The target was a MarR family transcriptional regulator from Bacteroidales, possibly a single domain of it.

Target sequence: MESLCYIRNIYRLISKFEEQLQQKHELSLNEGMVLCELKNASYSSGEIANLVSLTHSNTSKVIAALEKKQLVTRIIGDTDKRKMFFSITPQGTQKVNELLCEESEIQRIAKNIESDILQEK

Starting minibinder sequence: DDEDDEDEDEELEEMFDKFAEKIEKAKNSGGFSEEIIKFLEVLLKLAKKNKKFAKKFLAFIMFIIAVFPN

Computed backbone of the complex, before any changes:
Amino acid sequence: MESLCYIRNIYRLISKFEEQLQQKHELSLNEGMVLCELKNASYSSGEIANLVSLTHSNTSKVIAALEKKQLVTRIIGDTDKRKMFFSITPQGTQKVNELLCEESEIQRIAKNIESDILQEK
Amino acid sequence: DDEDDEDEDEELEEMFDKFAEKIEKAKNSGGFSEEIIKFLEVLLKLAKKNKKFAKKFLAFIMFIIAVFPN
Repeated sequence: MESLCYIRNIYRLISKFEEQLQQKHELSLNEGMVLCELKNASYSSGEIANLVSLTHSNTSKVIAALEKKQLVTRIIGDTDKRKMFFSITPQGTQKVNELLCEESEIQRIAKNIESDILQEK
Repeated sequence: DDEDDEDEDEELEEMFDKFAEKIEKAKNSGGFSEEIIKFLEVLLKLAKKNKKFAKKFLAFIMFIIAVFPN
């Protein structure tokens, strides 16, 4: 049975991952995911909000934090100078590559949950 | 600080549908192992089951999809 204790254990595992991410990389989950989307292309603030399923307000706060860390930079559009886009910096690209090293921890968490599911169902 | 729980619940229900679509797109992309896709599906199921934990679980789902496509 999927008890409250089971759900809380998963919450603790995720919270521990968040703490490690902050300690190792100085990033929140939201900052990491926005940064990685910007590795693929430059996007407007509205495009970022849609891609990562955040509110516009929360997206703006995350982008501002990434700019302050010099991981993201602001670009003004060539043809329409009133359009603003955000792009990853070289430091931001290096940070994304460092985040890829955390995949083994994700897989470890997933294996713990998968084992529990097989026993319970 | 912790007001308007009713509005947050409605936003979460809309997000559950949106995240189900995101997981399906990730599954069809071929960029994620079956193990990771199952994990994402479990996280969404648990988020629906206990909304107090939903924000954390949804954030983790989106982080995985954004950071580890292959």

All structures and effects described here came from computational prediction and may not hold for real binding.

The first variant put tyrosine in place of Phe57 and phenylalanine in place of Met62, both in the binder's third helix. Phe57 had packed against target Ile7, Ile10, Tyr11 and Ile14, and Met62 against target Met33 and Val52. The variant was predicted to bind worse than the starting design, which remained the current lead. Tyr57 hydrogen-bonded to the backbone of target Ile7 and Phe62 reached target Leu51, but contacts with target Leu4, Glu37 and Lys111 disappeared. The bulkier side chains may have shifted the fit.

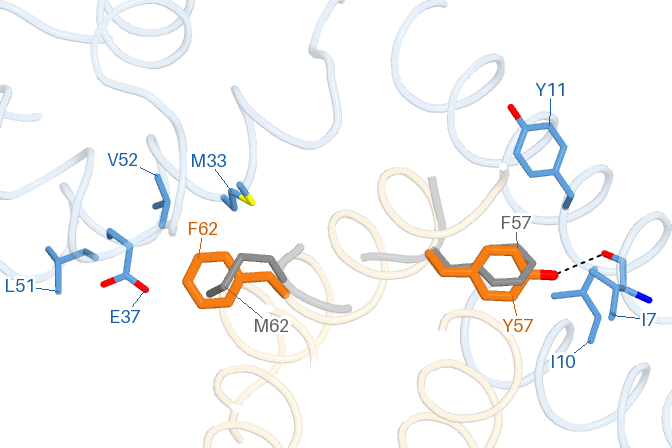
Tyrosine in place of Phe57 and phenylalanine in place of Met62 near target Ile7, Tyr11, Met33 and Val52, with old side chains gray, new ones orange and target residues blue. Each close-up shows one of several predicted models, with close polar atoms joined by dashes; the text goes by what most predictions agree on, which may be fewer bonds.

Phenylalanine in place of Leu43, in the binder's second helix, was paired with leucine in place of Phe68, in its terminal loop. Leu43 had only grazed target Ile10 and Ile14, while Phe68 lay against target Leu100, Glu102, Glu103 and Ile106. The modelled interface deteriorated sharply. Phe43 pressed on both isoleucines, and Leu68 touched target Glu103, Ile106 and Gln107. Binder Phe39 lost target Ile109, so the added ring may have crowded its neighbours.

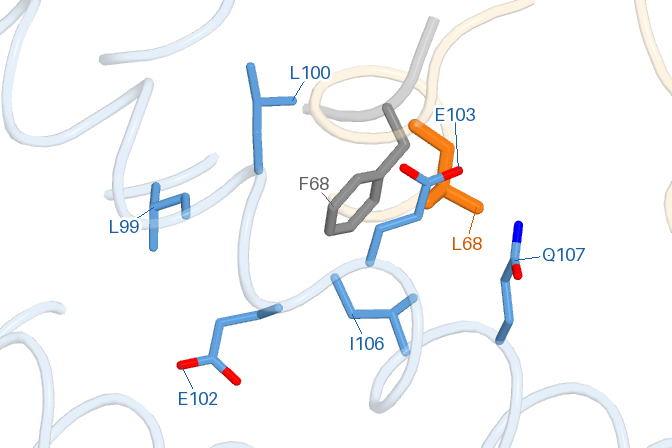
Leucine in place of Phe68, with target Leu100, Glu103, Ile106 and Gln107.

Another variant had methionine in place of Lys18, a first-helix residue that brushed target Asn50 and Ser53, and tryptophan in place of Phe53, which packed from the third helix against target Leu4, Ile7, Arg8 and Tyr11. Predicted binding was essentially unchanged. Met18 stayed peripheral and Trp53 kept all but Leu4, suggesting room for a larger aromatic side chain.

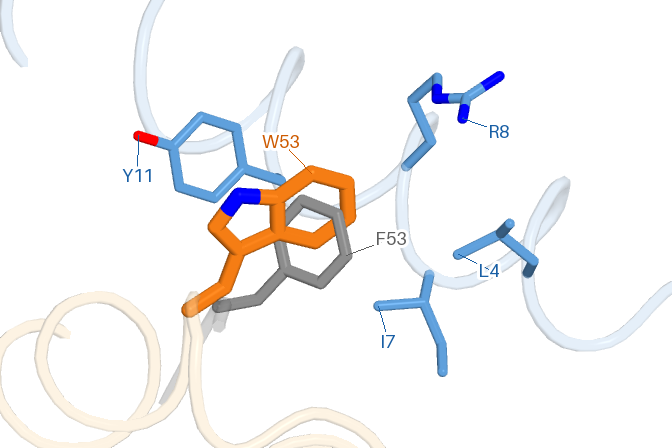
Tryptophan in place of Phe53, with target Leu4, Ile7, Arg8 and Tyr11.

Arginine in place of second-helix Lys38, aspartate in place of loop residue Asn50 and leucine in place of third-helix Phe60 were tested together on the binder. Lys38 had lightly touched target Glu114, and Asn50 target Leu4 and Ile7, while Phe60 sat against target Ile14, Phe17, Leu29 and Ile106. These changes were expected to hurt. Arg38 formed a salt bridge with Glu114 and Asp50 met Ile7, but Leu60 fell short of Ile106, perhaps filling this hydrophobic site less well.

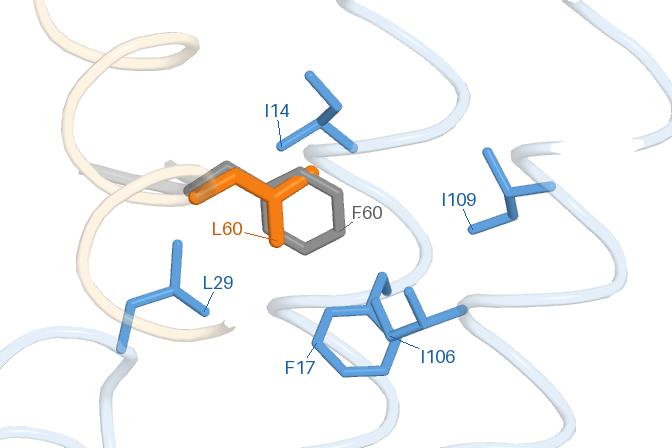
Leucine in place of Phe60, with target Ile14, Phe17, Leu29 and Ile106.

Tyrosine in place of the binder's Phe60 came with valine in place of Lys56, one helical turn away, which had lain along target Tyr11 and Ile14 and formed a salt bridge with target Glu18. This variant was predicted to bind much worse. Val56 lost the salt bridge, and Tyr60 lost target Ile106. Both the missing charge pair and a hydroxyl among nonpolar residues could have contributed.

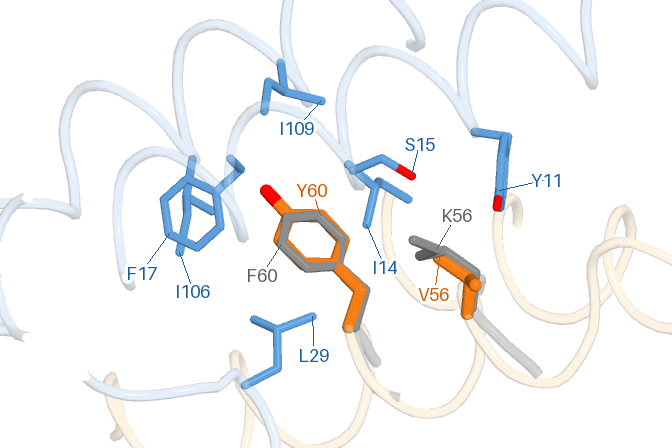
Tyrosine in place of Phe60 and valine in place of Lys56, with target Tyr11, Ile14, Phe17 and Leu29.

The binder next received methionine in place of Phe57, the ring against target Ile7, Ile10, Tyr11 and Ile14, and isoleucine in place of Phe68, the ring near target Leu100 and Ile106. The modelled interface held about level. Met57 retained only target Ile10 and Ile68 only target Glu103, although binder Pro69 picked up Leu100. The contacts did not explain why so much packing could be spared.

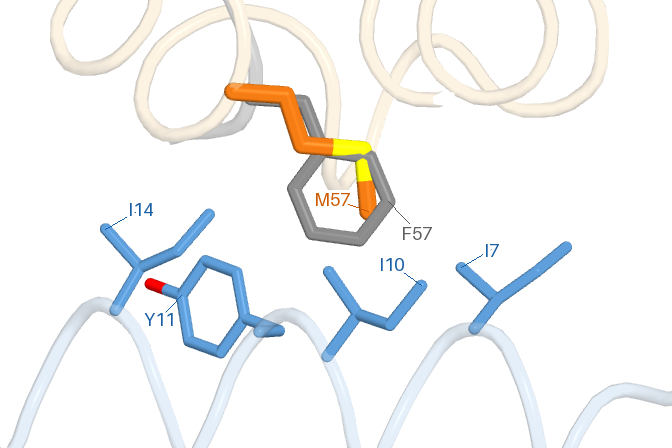
Methionine in place of Phe57, with target Ile7, Ile10, Tyr11 and Ile14.

One variant combined glutamate in place of Lys22, alanine in place of Leu43 and glutamine in place of Phe57. From the first helix, Lys22 had hydrogen-bonded to target Ser53 and the backbone of target Leu51; the other two faced target Ile10 and Ile14. It was predicted to bind far worse, and could not be placed reliably on the target. Losing a hydrogen-bond donor and hydrophobic surface at once was a plausible cause.

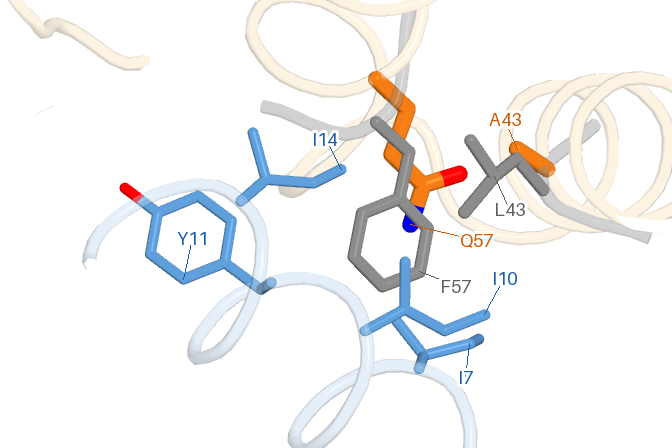
Glutamine in place of Phe57 and alanine in place of Leu43, with target Ile7, Ile10, Tyr11 and Ile14.

Glycine in place of the binder's Phe53 accompanied tyrosine in place of Phe57, altering two rings that shared target Ile7 and Tyr11. The modelled interface deteriorated. Tyr57 again bonded to the Ile7 backbone, but Gly53 scarcely reached Tyr11. Glycine probably left this patch uncovered and may have loosened the helix, though tyrosine could have shared the cost.

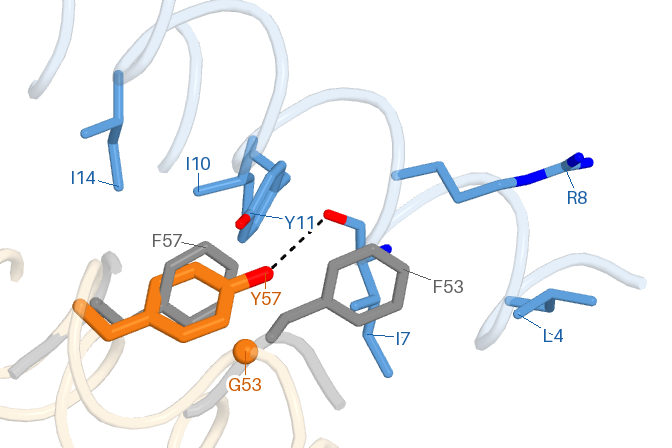
Tyrosine in place of Phe57 and glycine in place of Phe53, with target Leu4, Ile7, Arg8 and Tyr11.

Isoleucine in place of Asp7, a binder loop residue with no stable target contact, was combined with leucine in place of Phe68, which had touched target Leu100, Glu102, Glu103 and Ile106. The variant was predicted to bind better and became the current lead, carrying both changes forward. The new Ile7 stayed off the target, Leu68 kept Glu103 and Ile106, and binder Phe63 took over from Phe60 in touching Ile106. These contacts gave no clear reason for the gain. They left Phe43 the likelier culprit in the earlier variant containing Leu68.

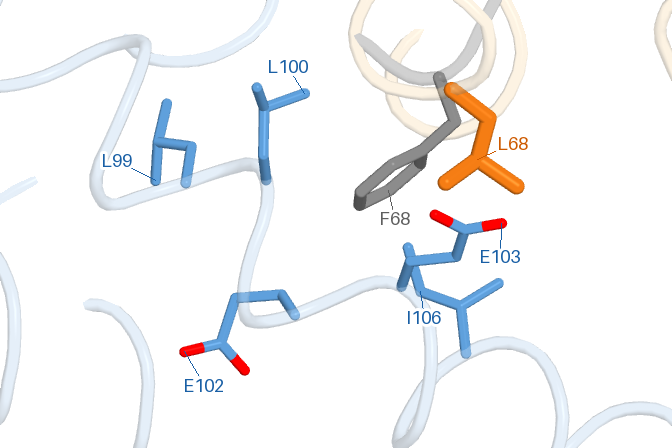
Leucine in place of Phe68, with target Leu100, Glu102, Glu103 and Ile106.

The current lead was then given alanine in place of Lys22, arginine in place of Phe53 and valine in place of third-helix Ala66. The old residues had contacted, respectively, the target's Leu51 backbone, its Ile7, Arg8 and Tyr11, and its Met33. The combination was expected to hurt. Val66 added target Glu37, but Ala22 lost the hydrogen bond and Arg53 kept only Tyr11. A positive charge beside target Arg8 may also have been unfavourable.

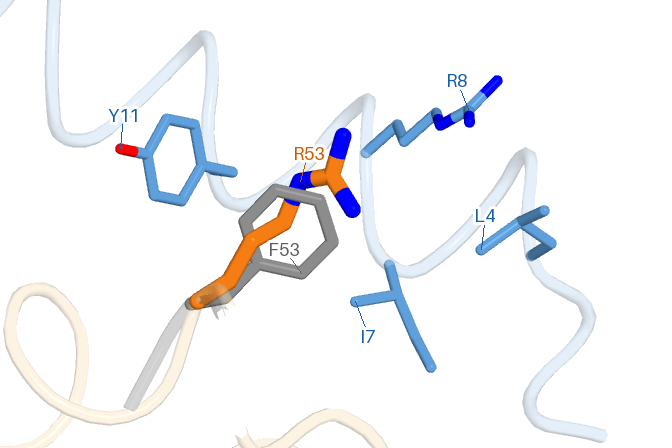
Arginine in place of Phe53, with target Ile7, Arg8 and Tyr11.

Isoleucine in place of Phe39 and lysine in place of Leu46, both in the binder's second helix, were joined by methionine in place of Lys56. Phe39 had packed against target Ile109, Ala110 and Ile113, and Leu46 against target Ile7 and Ile10. Lys56 had hydrogen-bonded to target Tyr11 and Ser15 besides pairing with Glu18. The modelled interface deteriorated severely, leaving no trustworthy arrangement. Methionine could not supply those polar bonds, and branched isoleucine may have fitted poorly, but no single cause was isolated.

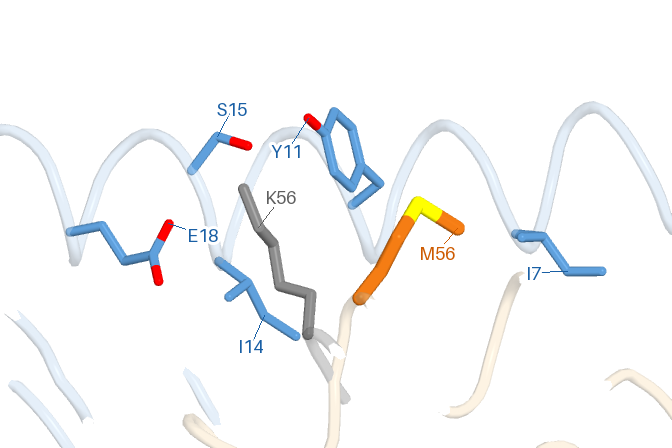
Methionine in place of Lys56, with target Tyr11, Ile14, Ser15 and Glu18.

A further variant carried asparagine in place of Glu3, tyrosine in place of Val42 and glutamate in place of Phe60. Glu3, in the binder's opening loop, had no lasting contact; second-helix Val42 touched target Ile117, and Phe60 target Ile14, Phe17 and Leu29. It was predicted to bind much worse, with its position on the target uncertain. Burying a carboxylate among nonpolar residues was probably costly, and the bulk of Tyr42 may have added to that.

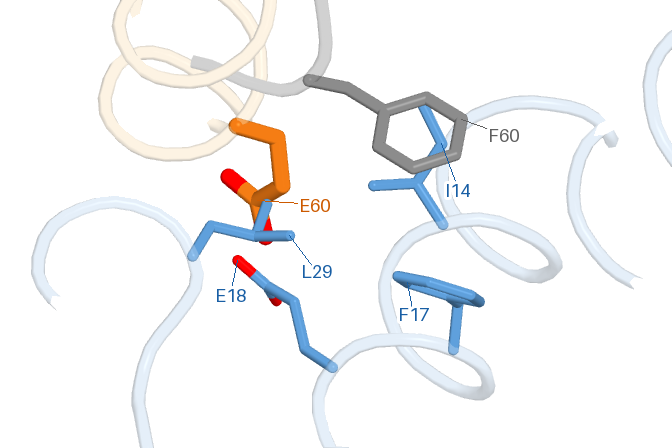
Glutamate in place of Phe60, laid onto the earlier design's pose, with target Ile14, Phe17, Glu18 and Leu29.

Histidine in place of the binder's non-contacting Glu3 was tried with leucine in place of first-helix Phe19, which had rested on target Ser53. The pair was expected neither to help nor to hurt. Neither new residue engaged the target steadily, and binder Met62 took up Ser53, suggesting that the ring's contact was dispensable.

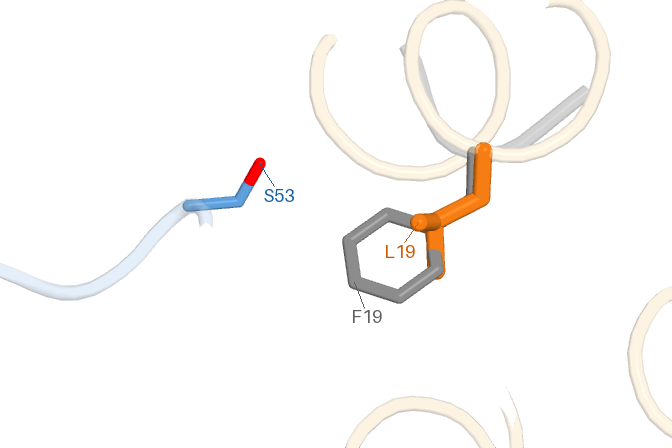
Leucine in place of Phe19, with target Ser53.

Asparagine in place of Asp4, lysine in place of Leu46 and methionine in place of Val67 came next. Asp4, in the binder's opening loop, had skimmed target Thr55 and Asn58; Leu46 touched target Ile7 and Ile10, and third-helix Val67 target Cys36 and Leu99. The modelled interface stayed much the same. Asn4 made no stable contact, Met67 added target Ile106, and Lys46 lay against target Tyr6 and Ile7, perhaps using its aliphatic stem much as leucine would. Lys46 alone was therefore unlikely to explain the earlier severe loss.

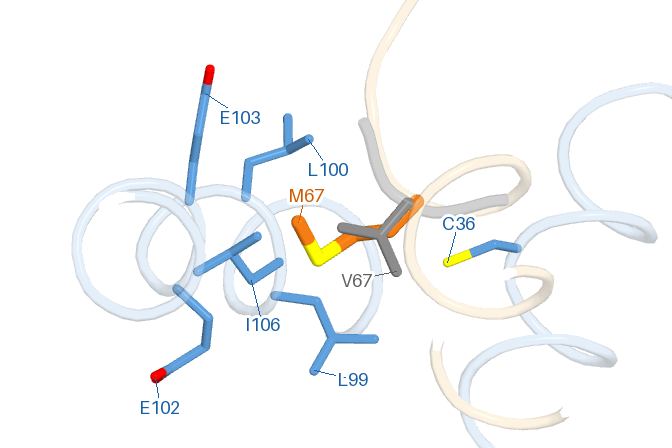
Methionine in place of Val67, with target Cys36, Leu99 and Ile106.

The binder was also modelled with histidine in place of Lys38, tyrosine in place of Phe39 and valine in place of third-helix Ile64. In the current lead, Lys38 formed a salt bridge with target Glu114, Phe39 covered target Ile109, Ala110 and Ile113, and Ile64 met target Ile106. These changes were expected to hurt considerably. Val64 kept its contact, but His38 lost the bridge and Tyr39 lost Ile109, while binder Met62 and Phe63 slipped off target Val52 and Ile106. The hydroxyl may have disturbed packing on this nonpolar patch.

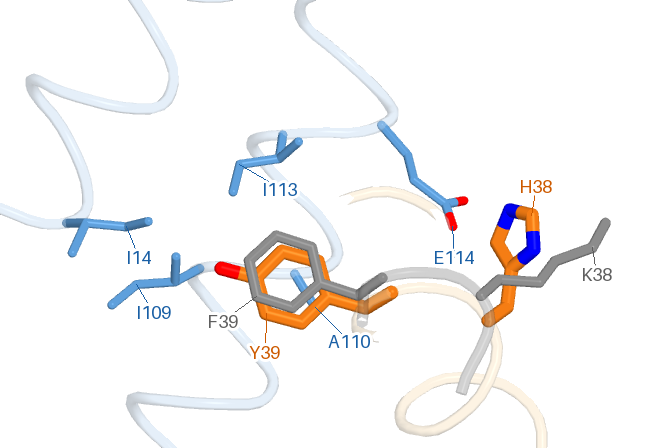
Tyrosine in place of Phe39 and histidine in place of Lys38, with target Ile109, Ala110, Ile113 and Glu114.

Leucine in place of Phe60 was paired with glutamate in place of Phe63. These neighbouring rings of the binder's third helix had shared target Phe17 and Leu29, with Phe63 also reaching target Leu21, Gly32 and Ile106. The variant was predicted to bind far worse, and no dependable complex emerged. Shrinking one ring and replacing the other with a charge probably disrupted the hydrophobic centre of the interface.

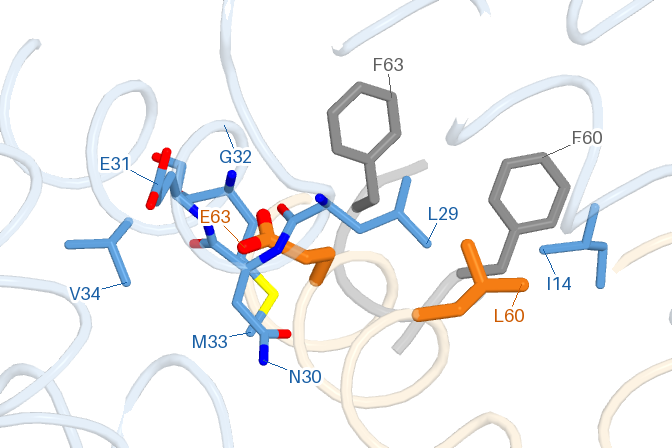
Glutamate in place of Phe63 and leucine in place of Phe60, laid onto the earlier design's pose, with target Ile14, Leu29, Gly32 and Met33.

Aspartate in place of the binder's Glu3, away from the interface, came with methionine in place of Phe60, which faced target Ile14, Phe17 and Leu29. The modelled interface deteriorated greatly. Asp3 remained unengaged and Met60 touched the same three residues, although binder Lys56 no longer packed against target Glu18. Contacts hardly accounted for so large a loss; the site may have depended on a flat, rigid ring.

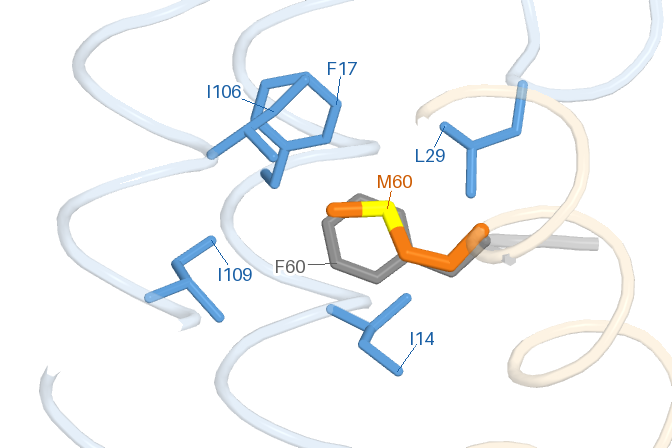
Methionine in place of Phe60, with target Ile14, Phe17 and Leu29.

Tyrosine in place of that same Phe60 was then combined with phenylalanine in place of Ala66, which had touched only target Met33. The variant was predicted to bind worse. Tyr60 kept target Ile14, Phe17 and Leu29, and Phe66 added target Glu37 and Val52. An unsatisfied hydroxyl or crowding by the extra ring may have outweighed the added contact.

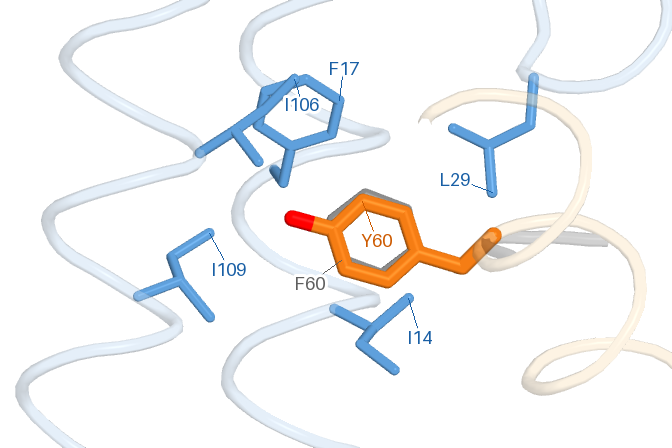
Tyrosine in place of Phe60, with target Ile14, Phe17 and Leu29.

Asparagine in place of first-helix Met15 was tested with two changes in the binder's second helix, leucine in place of Glu35 and methionine in place of Phe39. Met15 had grazed target Ser53, Glu35 had touched target Lys111 close to the like-charged Glu114, and Phe39 had covered target Ile109, Ala110 and Ile113. The modelled interface improved, and this variant became the current lead. Asn15 made no steady contact, Leu35 packed against Ala110, Lys111 and Glu114, and Met39 kept all three partners. Binder Ala59 gained target Leu29 and Phe60 gained Ile109, though the salt bridge from binder Lys38 was lost. Relief of charge repulsion and a more adaptable side chain at position 39 may both have helped.

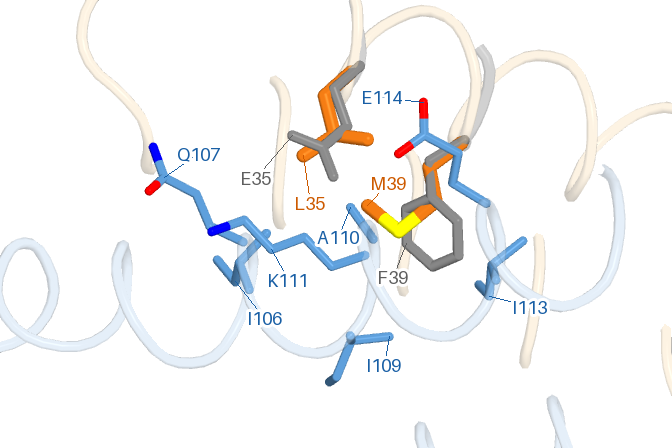
Methionine in place of Phe39 and leucine in place of Glu35, with target Ile109, Ala110, Lys111, Ile113 and Glu114.

That variant was the best overall, with a confidently modelled interface and better predicted binding than the start. It retained Ile7, Asn15, Leu35, Met39 and Leu68 as its changes.

Final sequence: DDEDDEIEDEELEENFDKFAEKIEKAKNSGGFSELIIKMLEVLLKLAKKNKKFAKKFLAFIMFIIAVLPN

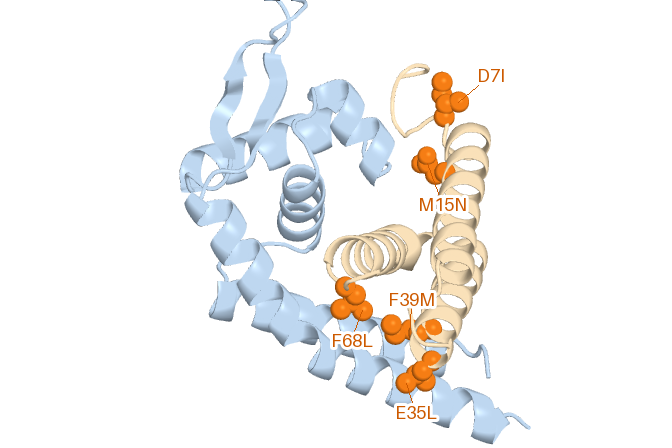
The whole final complex, with the target pale blue, the binder pale orange and side chains differing from the start as orange spheres.

The predictions favoured a largely hydrophobic face on the binder's second and third helices, centred on Phe60 and Phe63 against target Ile14, Phe17, Leu21 and Leu29. Every variant that replaced Phe60 fared worse, although each carried other changes. Along target Ile7 to Ile14, the models favoured an aromatic residue at binder position 53 and phenylalanine or methionine at 57. Near target Ile109 to Glu114, they favoured methionine or phenylalanine at binder position 39 and uncharged leucine at 35. Leucine sufficed at 68, and binder positions 18, 19, 46 and 67 appeared tolerant.

Among polar contacts, the predictions supported keeping binder Lys56 beside target Glu18 and Lys22 at the target's Leu51 backbone. They argued against charges or hydroxyls on the central hydrophobic patches, against resizing binder Leu43 or enlarging Ala66, and against treating added contact alone as a sign of better binding.